Side-chain substitutions in a minibinder against Peptidase M15

The target was Peptidase M15, represented by a chain that may be one domain of the protein. Its site combined a helix face, neighbouring strands and loops, with nonpolar side chains lying among lysine and arginine. The binder was a helical protein of 90 residues. All structures and binding outcomes described here were computed, and none was measured.

Target sequence: MDNDFLQRLDKARELAGVPFVINSGFRCAKHNKKIGGVPNSAHLRGLAADIAVPDNETRYKILYGLIKAGFRRIGIAKNFIHTDIDIVTKPYPRMWLYY

Starting binder sequence: MSKREELLESIAAIFRYFVGSDLARELVIEMLASFSEEEPDVDVEELVREYLRELRRGGPRTEGLSAREKARIEAIAEEAIAELRRRRAQ

Modelled complex:
Amino acid sequence: MDNDFLQRLDKARELAGVPFVINSGFRCAKHNKKIGGVPNSAHLRGLAADIAVPDNETRYKILYGLIKAGFRRIGIAKNFIHTDIDIVTKPYPRMWLYY
Amino acid sequence: MSKREELLESIAAIFRYFVGSDLARELVIEMLASFSEEEPDVDVEELVREYLRELRRGGPRTEGLSAREKARIEAIAEEAIAELRRRRAQ
């Protein structure tokens, strides 16, 4: 995982005020393929995280923390939130739904 | 393709996702403000108004929304526009 990404992610967690349960970006290749289908995802470069979402209140807190920490690429799934800093090759700001 | 069009797609996704939640109002405002910060050359207020015009005419970014959901989006959007104006005035 990229150090600048991790530092910003920890700032987002602090601002959100809730634990971030992170799915491994390294192991996300199989999981990400099933959901997103892109072979060169930001997860493979350590520039992305999928944050587990147990309920709607936690979802709103995570989204708030991410935005206030400066994340500008955010994907919303039913039970996780994706964020990344892959802003060189991908559009930003961008928000999208996986469903 | 254009930054403007990509921001409009993001705005549509935000409103469609959060239409059912009063908790989303503050978050929608923060998301729109972040767009304005990142793209100062794009008039985010005008994009929100463009989405509202599509909402009223029944365009493709509004498919599947009920009349009640459309009314809720209009209310949230007008509040968001007012708040964005307040922030620009300060």

The binder met the site mainly through its first two helices. Each round was compared with the baseline, the best design up to that point.

Round 1. Phe35→Ser replaced a ring in the binder's second helix that rested against the target's Pro93 and Met95. The variant ranked worse and was set aside. It had no reliable docked position, probably because a small hydroxyl side chain could not cover this nonpolar patch.

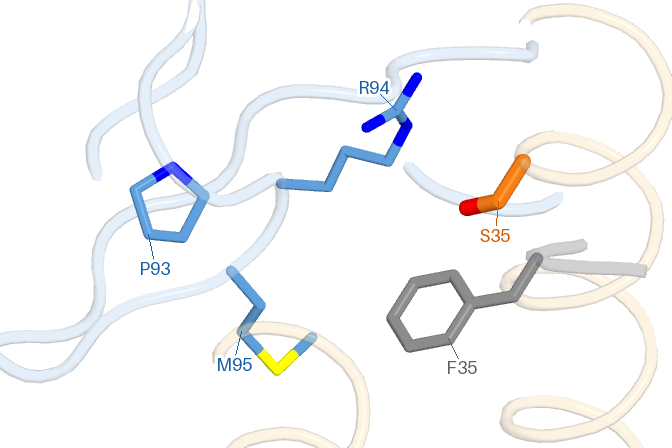
Phe35→Ser beside target Pro93, Arg94 and Met95, with the old side chain gray, the new one orange and target residues blue. Here and below, any dashes link polar atoms that lie close in one sampled model; the text goes by what most predictions agree on, which may be fewer bonds.

Round 2. Ser34→Asn enlarged the adjacent binder residue, which lay against the target's Arg72. Binding was predicted to be worse, and the starting design remained the baseline. The model could not place the variant with confidence, leaving the cause unclear.

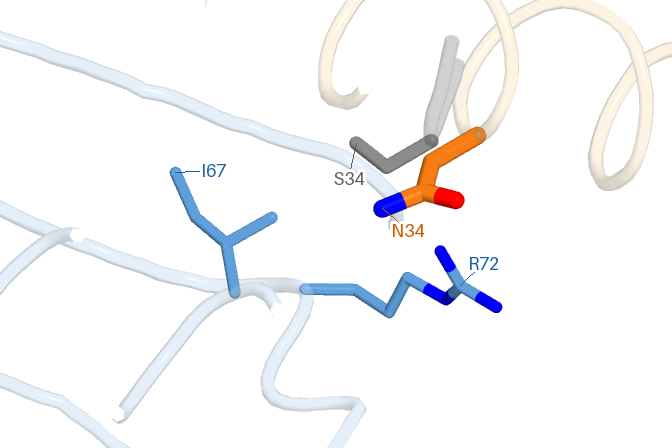
Ser34→Asn near target Ile67 and Arg72.

Round 3. Tyr17→Val shortened a first-helix residue that hydrogen-bonded to the target's Arg59 and touched its Arg59, Ile76, Leu97 and Tyr99. This design ranked far better and became the baseline. Valine kept the contacts with Ile76 and Leu97, and its backbone hydrogen-bonded to target Tyr60. Binder Ala13 now reached target Leu97, and binder Phe18 reached target Ile67 and Met95, although some contacts elsewhere lapsed. The smaller side chain probably let the helix settle against the nonpolar surface.

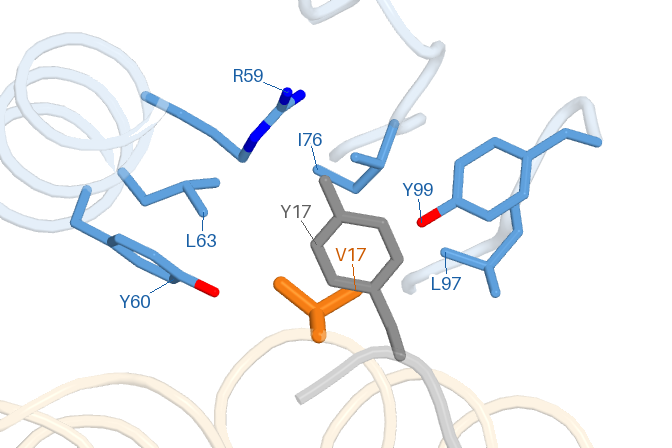
Tyr17→Val among target Arg59, Tyr60, Leu63, Ile76, Leu97 and Tyr99.

Round 4. Ser10→Pro, Ile14→Tyr and Glu39→Lys came together. In the first helix, Ser10 had hydrogen-bonded to the backbone of target Met95 and Ile14 had touched the same residue, while Glu39, in a loop, only grazed target Tyr92. The combination was predicted to bind far worse and was dropped. No dependable complex emerged. Proline may have disturbed the helix, or tyrosine crowded the interface, but the effects could not be separated.

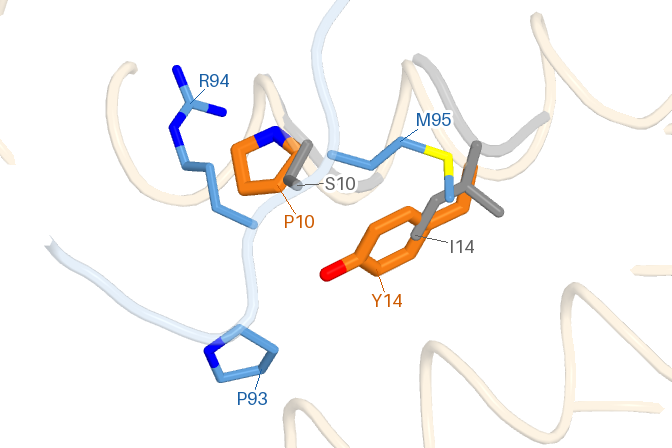
Ile14→Tyr and Ser10→Pro near target Pro93, Arg94 and Met95, with the variant superimposed on the earlier design's pose.

Round 5. Glu9→Lys, Arg25→Pro and Ile76→Val altered the binder's first, second and fourth helices, at positions with no lasting target contact. The result ranked better, and all three were carried forward. The binder shifted, bringing its Lys3 to the backbone of target Tyr92, its Leu7 to target Pro93 and its Ser10 against target Met95, while its Val17 lost the bond to Tyr60. Pro25 and Val76 stayed clear of the target, and Lys9 sat near the like-charged target Arg94. The new side chains' own contacts did not explain the gain.

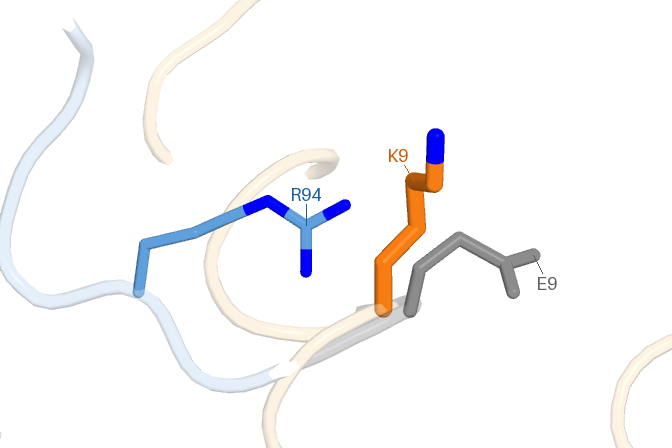
Glu9→Lys beside target Arg94.

Round 6. Lys9→Ile removed the binder's positive charge near target Arg94. Predicted binding was far worse, so lysine stayed. The variant lacked a credible placement, and relief of charge repulsion evidently did not help. This position may prefer a polar, helix-friendly residue to a branched hydrocarbon.

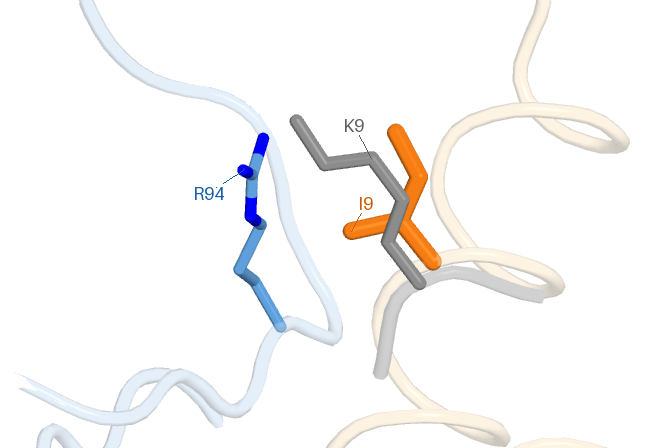
Lys9→Ile beside target Arg94.

Round 7. Glu6→Asp, Ala24→Ser and Ser34→Asn were combined. Glu6, in the first helix, had touched target Pro91 and formed a salt bridge with target Arg94; Ala24, in a loop, lay against target Tyr60; and Ser34 met target Arg72. The variant ranked worse and was not kept. Asp6 retained the salt bridge but no longer reached Pro91, Ser24 added a hydrogen bond to Tyr60, and Asn34 still touched Arg72. Binder Leu27 traded target Leu63 for Ile67, and binder Glu37 lost its salt bridge to Arg72. Asn34 was a plausible contributor, given round 2, but was not isolated here.

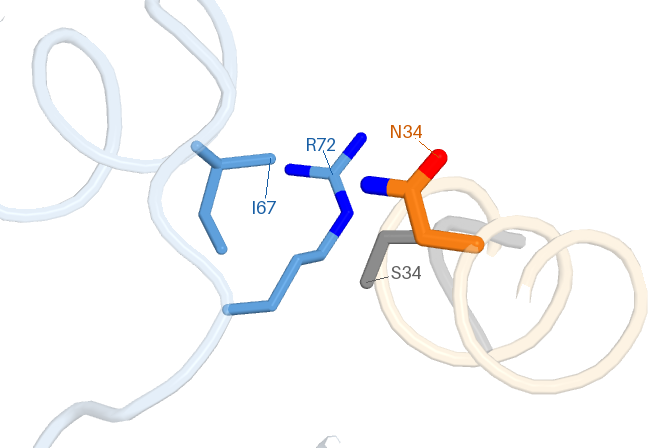
Ser34→Asn shown with target Ile67 and Arg72.

Round 8. Ile11→Val trimmed a methyl group from a first-helix residue that had no persistent contact with the target. The design ranked far worse, and isoleucine was retained. Its docking became uncertain. Interface contacts offered no explanation, though Ile11 may have supported the binder's own core.

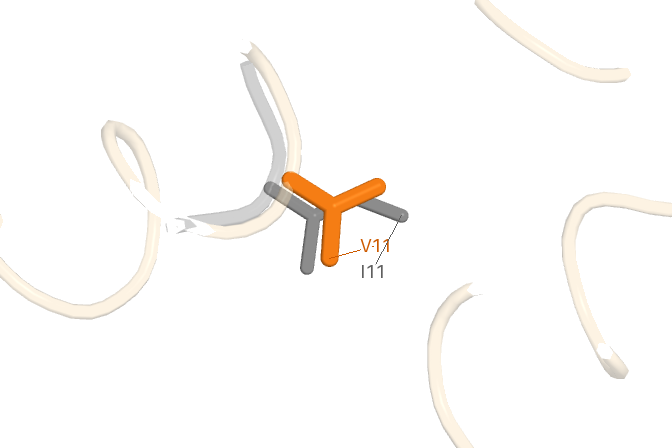
Ile11→Val in the binder, with no target residue close enough to be drawn.

Round 9. Phe35→His put a smaller, more polar ring where phenylalanine had covered target Pro93 and Met95. It was predicted to bind far worse and was discarded. Histidine reached only Pro93, and binder Ser10 also stopped resting against Met95. Together with round 1, this suggested that the patch needed a large nonpolar side chain, and that aromatic character alone was insufficient.

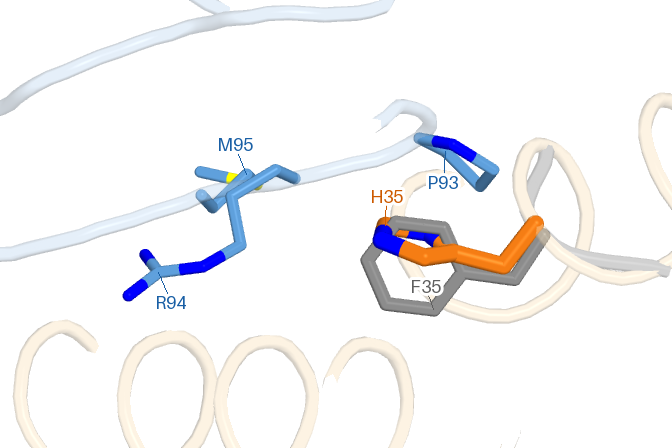
Phe35→His beside target Pro93, Arg94 and Met95.

Round 10. Leu7→Trp, Val17→Ala and Glu30→Ser changed binder residues that had, respectively, touched target Pro93, touched target Ile76 and formed a salt bridge with target Lys68. The set ranked far worse, leaving the baseline unchanged. No trustworthy arrangement was found. Added bulk, reduced nonpolar surface and the missing charge pair could each have contributed.

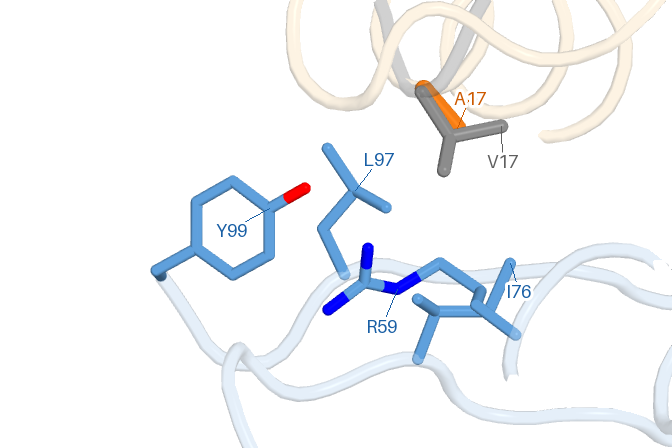
Val17→Ala near target Arg59, Ile76, Leu97 and Tyr99, with the variant superimposed on the earlier design's pose.

Round 11. Glu37→Ala removed a second-helix carboxylate that formed a salt bridge with target Arg72. The design was predicted to bind better and became the baseline. Alanine made no stable target contact, but binder Phe35 gained contacts with target Arg72 and Arg94, and binder Ala13 with target Met95. Binder Met31 left target Leu63, and binder Ser34 left Arg72. The salt bridge was apparently dispensable, and its removal may have let the arginine settle against the phenyl ring.

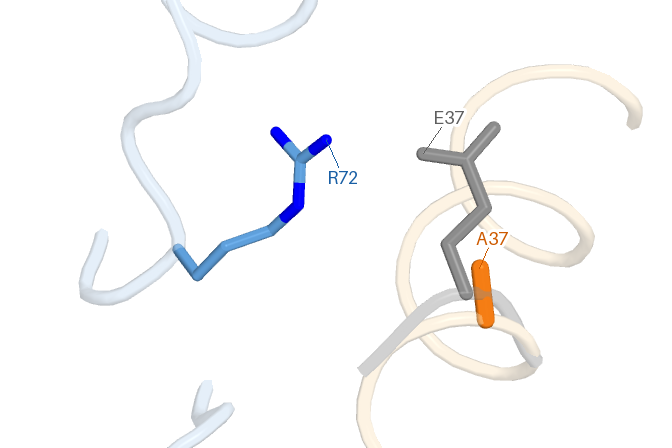
Glu37→Ala beside target Arg72.

Round 12. Val17→Ala, now alone, reduced the binder side chain that touched target Ile76. It ranked far worse, and valine stayed. The variant could not be docked convincingly. The three residues tried here suggested a size optimum, with tyrosine too bulky and alanine too small to fill the space.

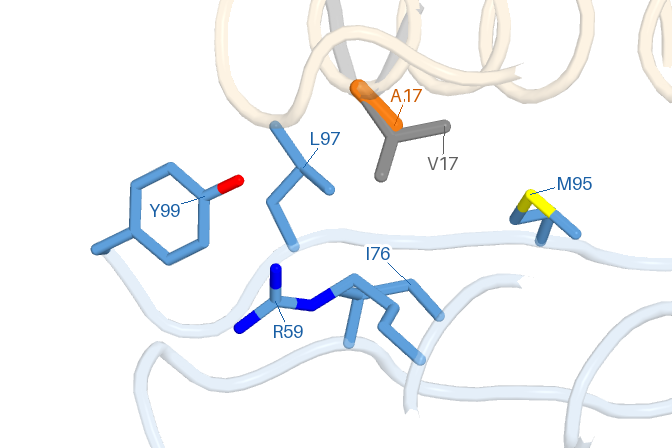
Val17→Ala near target Arg59, Ile76, Met95, Leu97 and Tyr99, with the variant superimposed on the earlier design's pose.

Round 13. Lys9→Glu, Gly20→Lys and Met31→Tyr were made together. In the first helix, Lys9 lay near target Arg94 and Gly20 had no regular contact; in the second, Met31 touched target Ile67 and Met95. Predicted binding was better, and all three were adopted. The binder moved, and Tyr31 kept methionine's partners, added target Arg72 and Pro93, and hydrogen-bonded to the backbone of target Arg72 and Arg94. Lys20 lay against target Leu97, while Glu9 only brushed Arg94. Binder Ser10 exchanged its bond to the Met95 backbone for bonds to the Pro93 backbone and Arg94, and binder Glu6 lost its contacts with target Pro91 and Arg94. Tyrosine plausibly suited a nonpolar hollow lined with backbone polar groups, but its share of the gain was not isolated.

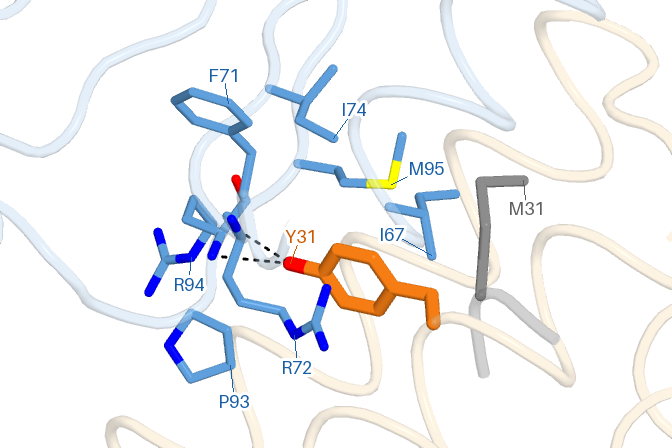
Met31→Tyr among target Ile67, Phe71, Arg72, Ile74, Pro93, Arg94 and Met95.

Round 14. Leu27→Asp placed a charge in the second helix where leucine had nestled against the target's Tyr60, Leu63, Tyr64 and Ile67. The variant was predicted to bind far worse and was rejected. It found no well-defined position, probably because a carboxylate is costly to bury against such a nonpolar face.

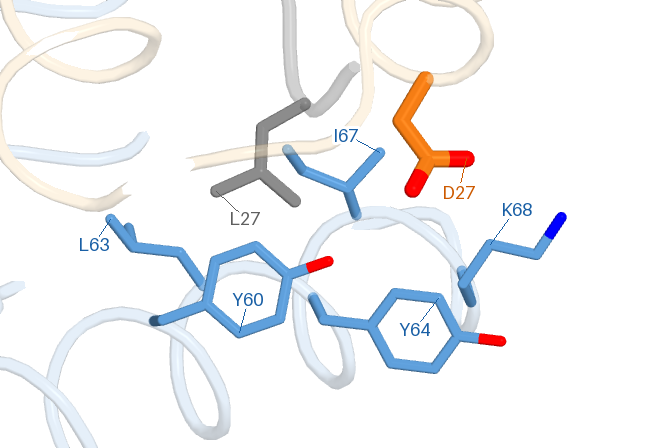
Leu27→Asp facing target Tyr60, Leu63, Tyr64, Ile67 and Lys68.

Round 15. Leu23→Tyr enlarged a binder loop residue that made only glancing contact with target Leu63, Ile76 and Met95. This ranked worse, so leucine remained. Tyrosine lay against target Asn56, Arg59 and Tyr60, hydrogen-bonding to Asn56 and the Tyr60 backbone. The binder shifted, however: its Ser10 traded target Arg94 and contact with the Pro93 ring for a bond to the Met95 backbone, and its Val17 left Met95. The new contacts apparently did not repay the displacement.

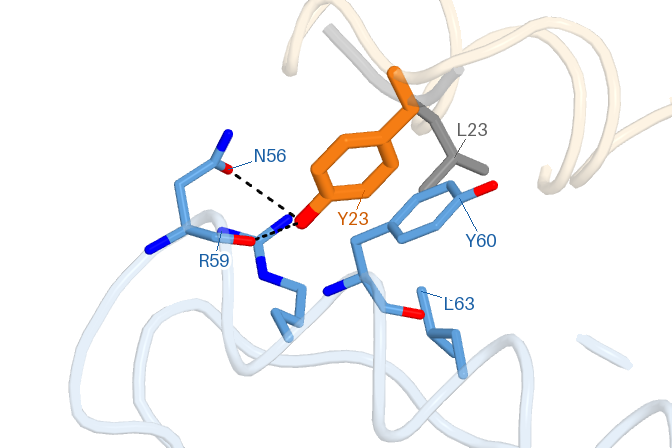
Leu23→Tyr near target Asn56, Arg59, Tyr60 and Leu63, with the old binder superimposed on the new pose.

Round 16. Ser10→Arg lengthened a first-helix residue that touched target Pro93 and hydrogen-bonded to its backbone and to target Arg94. Binding was predicted to be worse, and serine was kept. Arginine stretched along target Pro91, Tyr92 and Pro93 and bonded to the Tyr92 backbone, but serine's hydrogen bonds were gone, as was the one between binder Ser34 and target Arg72. A short, neutral hydroxyl probably fitted better beside the positive Arg94.

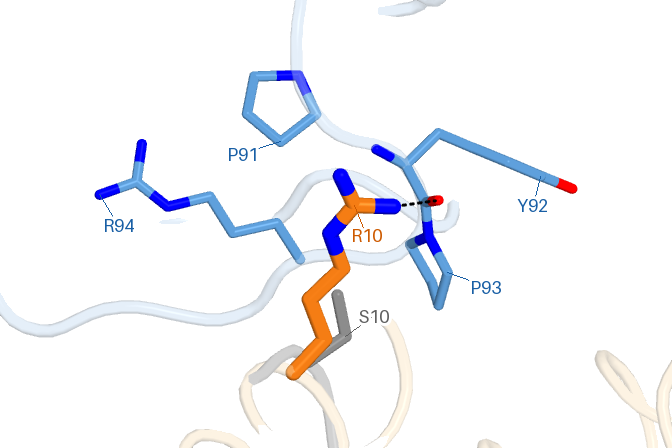
Ser10→Arg beside target Pro91, Tyr92, Pro93 and Arg94.

The best design was that of round 13, which ranked far better than the start and had a confidently predicted interface. It carried Tyr17→Val, Gly20→Lys, Arg25→Pro, Met31→Tyr, Glu37→Ala and Ile76→Val, with position 9 back at glutamate.

Final binder sequence: MSKREELLESIAAIFRVFVKSDLAPELVIEYLASFSAEEPDVDVEELVREYLRELRRGGPRTEGLSAREKARIEAVAEEAIAELRRRRAQ

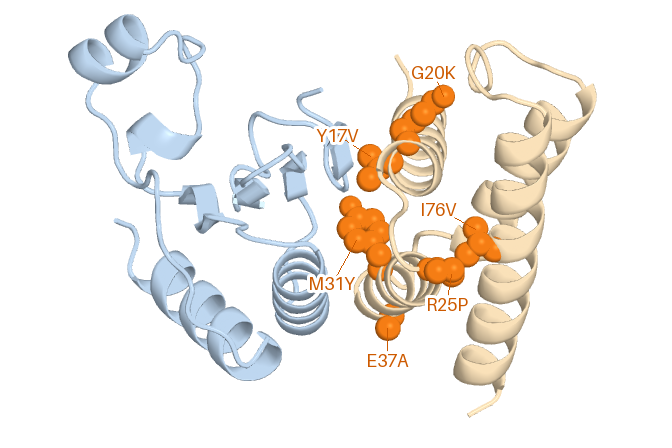
The whole final complex, with the target pale blue, the binder pale orange and side chains that differ from the start as orange spheres.

The predictions favored a nonpolar centre with closely fitted side chains. On the binder, this meant leucine at 27 against the target's helix from Tyr60 to Ile67, a medium-sized valine at 17 against target Met95, Trp96 and Leu97, and phenylalanine at 35 against target Arg72, Tyr92 and Pro93. Ile14 covered target Met95, and Tyr31, adopted alongside other substitutions, joined nonpolar contact to backbone hydrogen bonding. Around this centre, small serines at 10 and 34 supplied hydrogen bonds, while Glu30 and Glu38 paired with target Lys68 and Arg72. Position 37 did better as alanine than as another partner for Arg72.

The predictions disfavored charge at binder position 27, smaller polar residues at 35, tyrosine or alanine at 17, and the larger residues tried at 10, 23 and 34. They also argued against isoleucine at 9 and against shortening Ile11, although the latter lay outside the interface.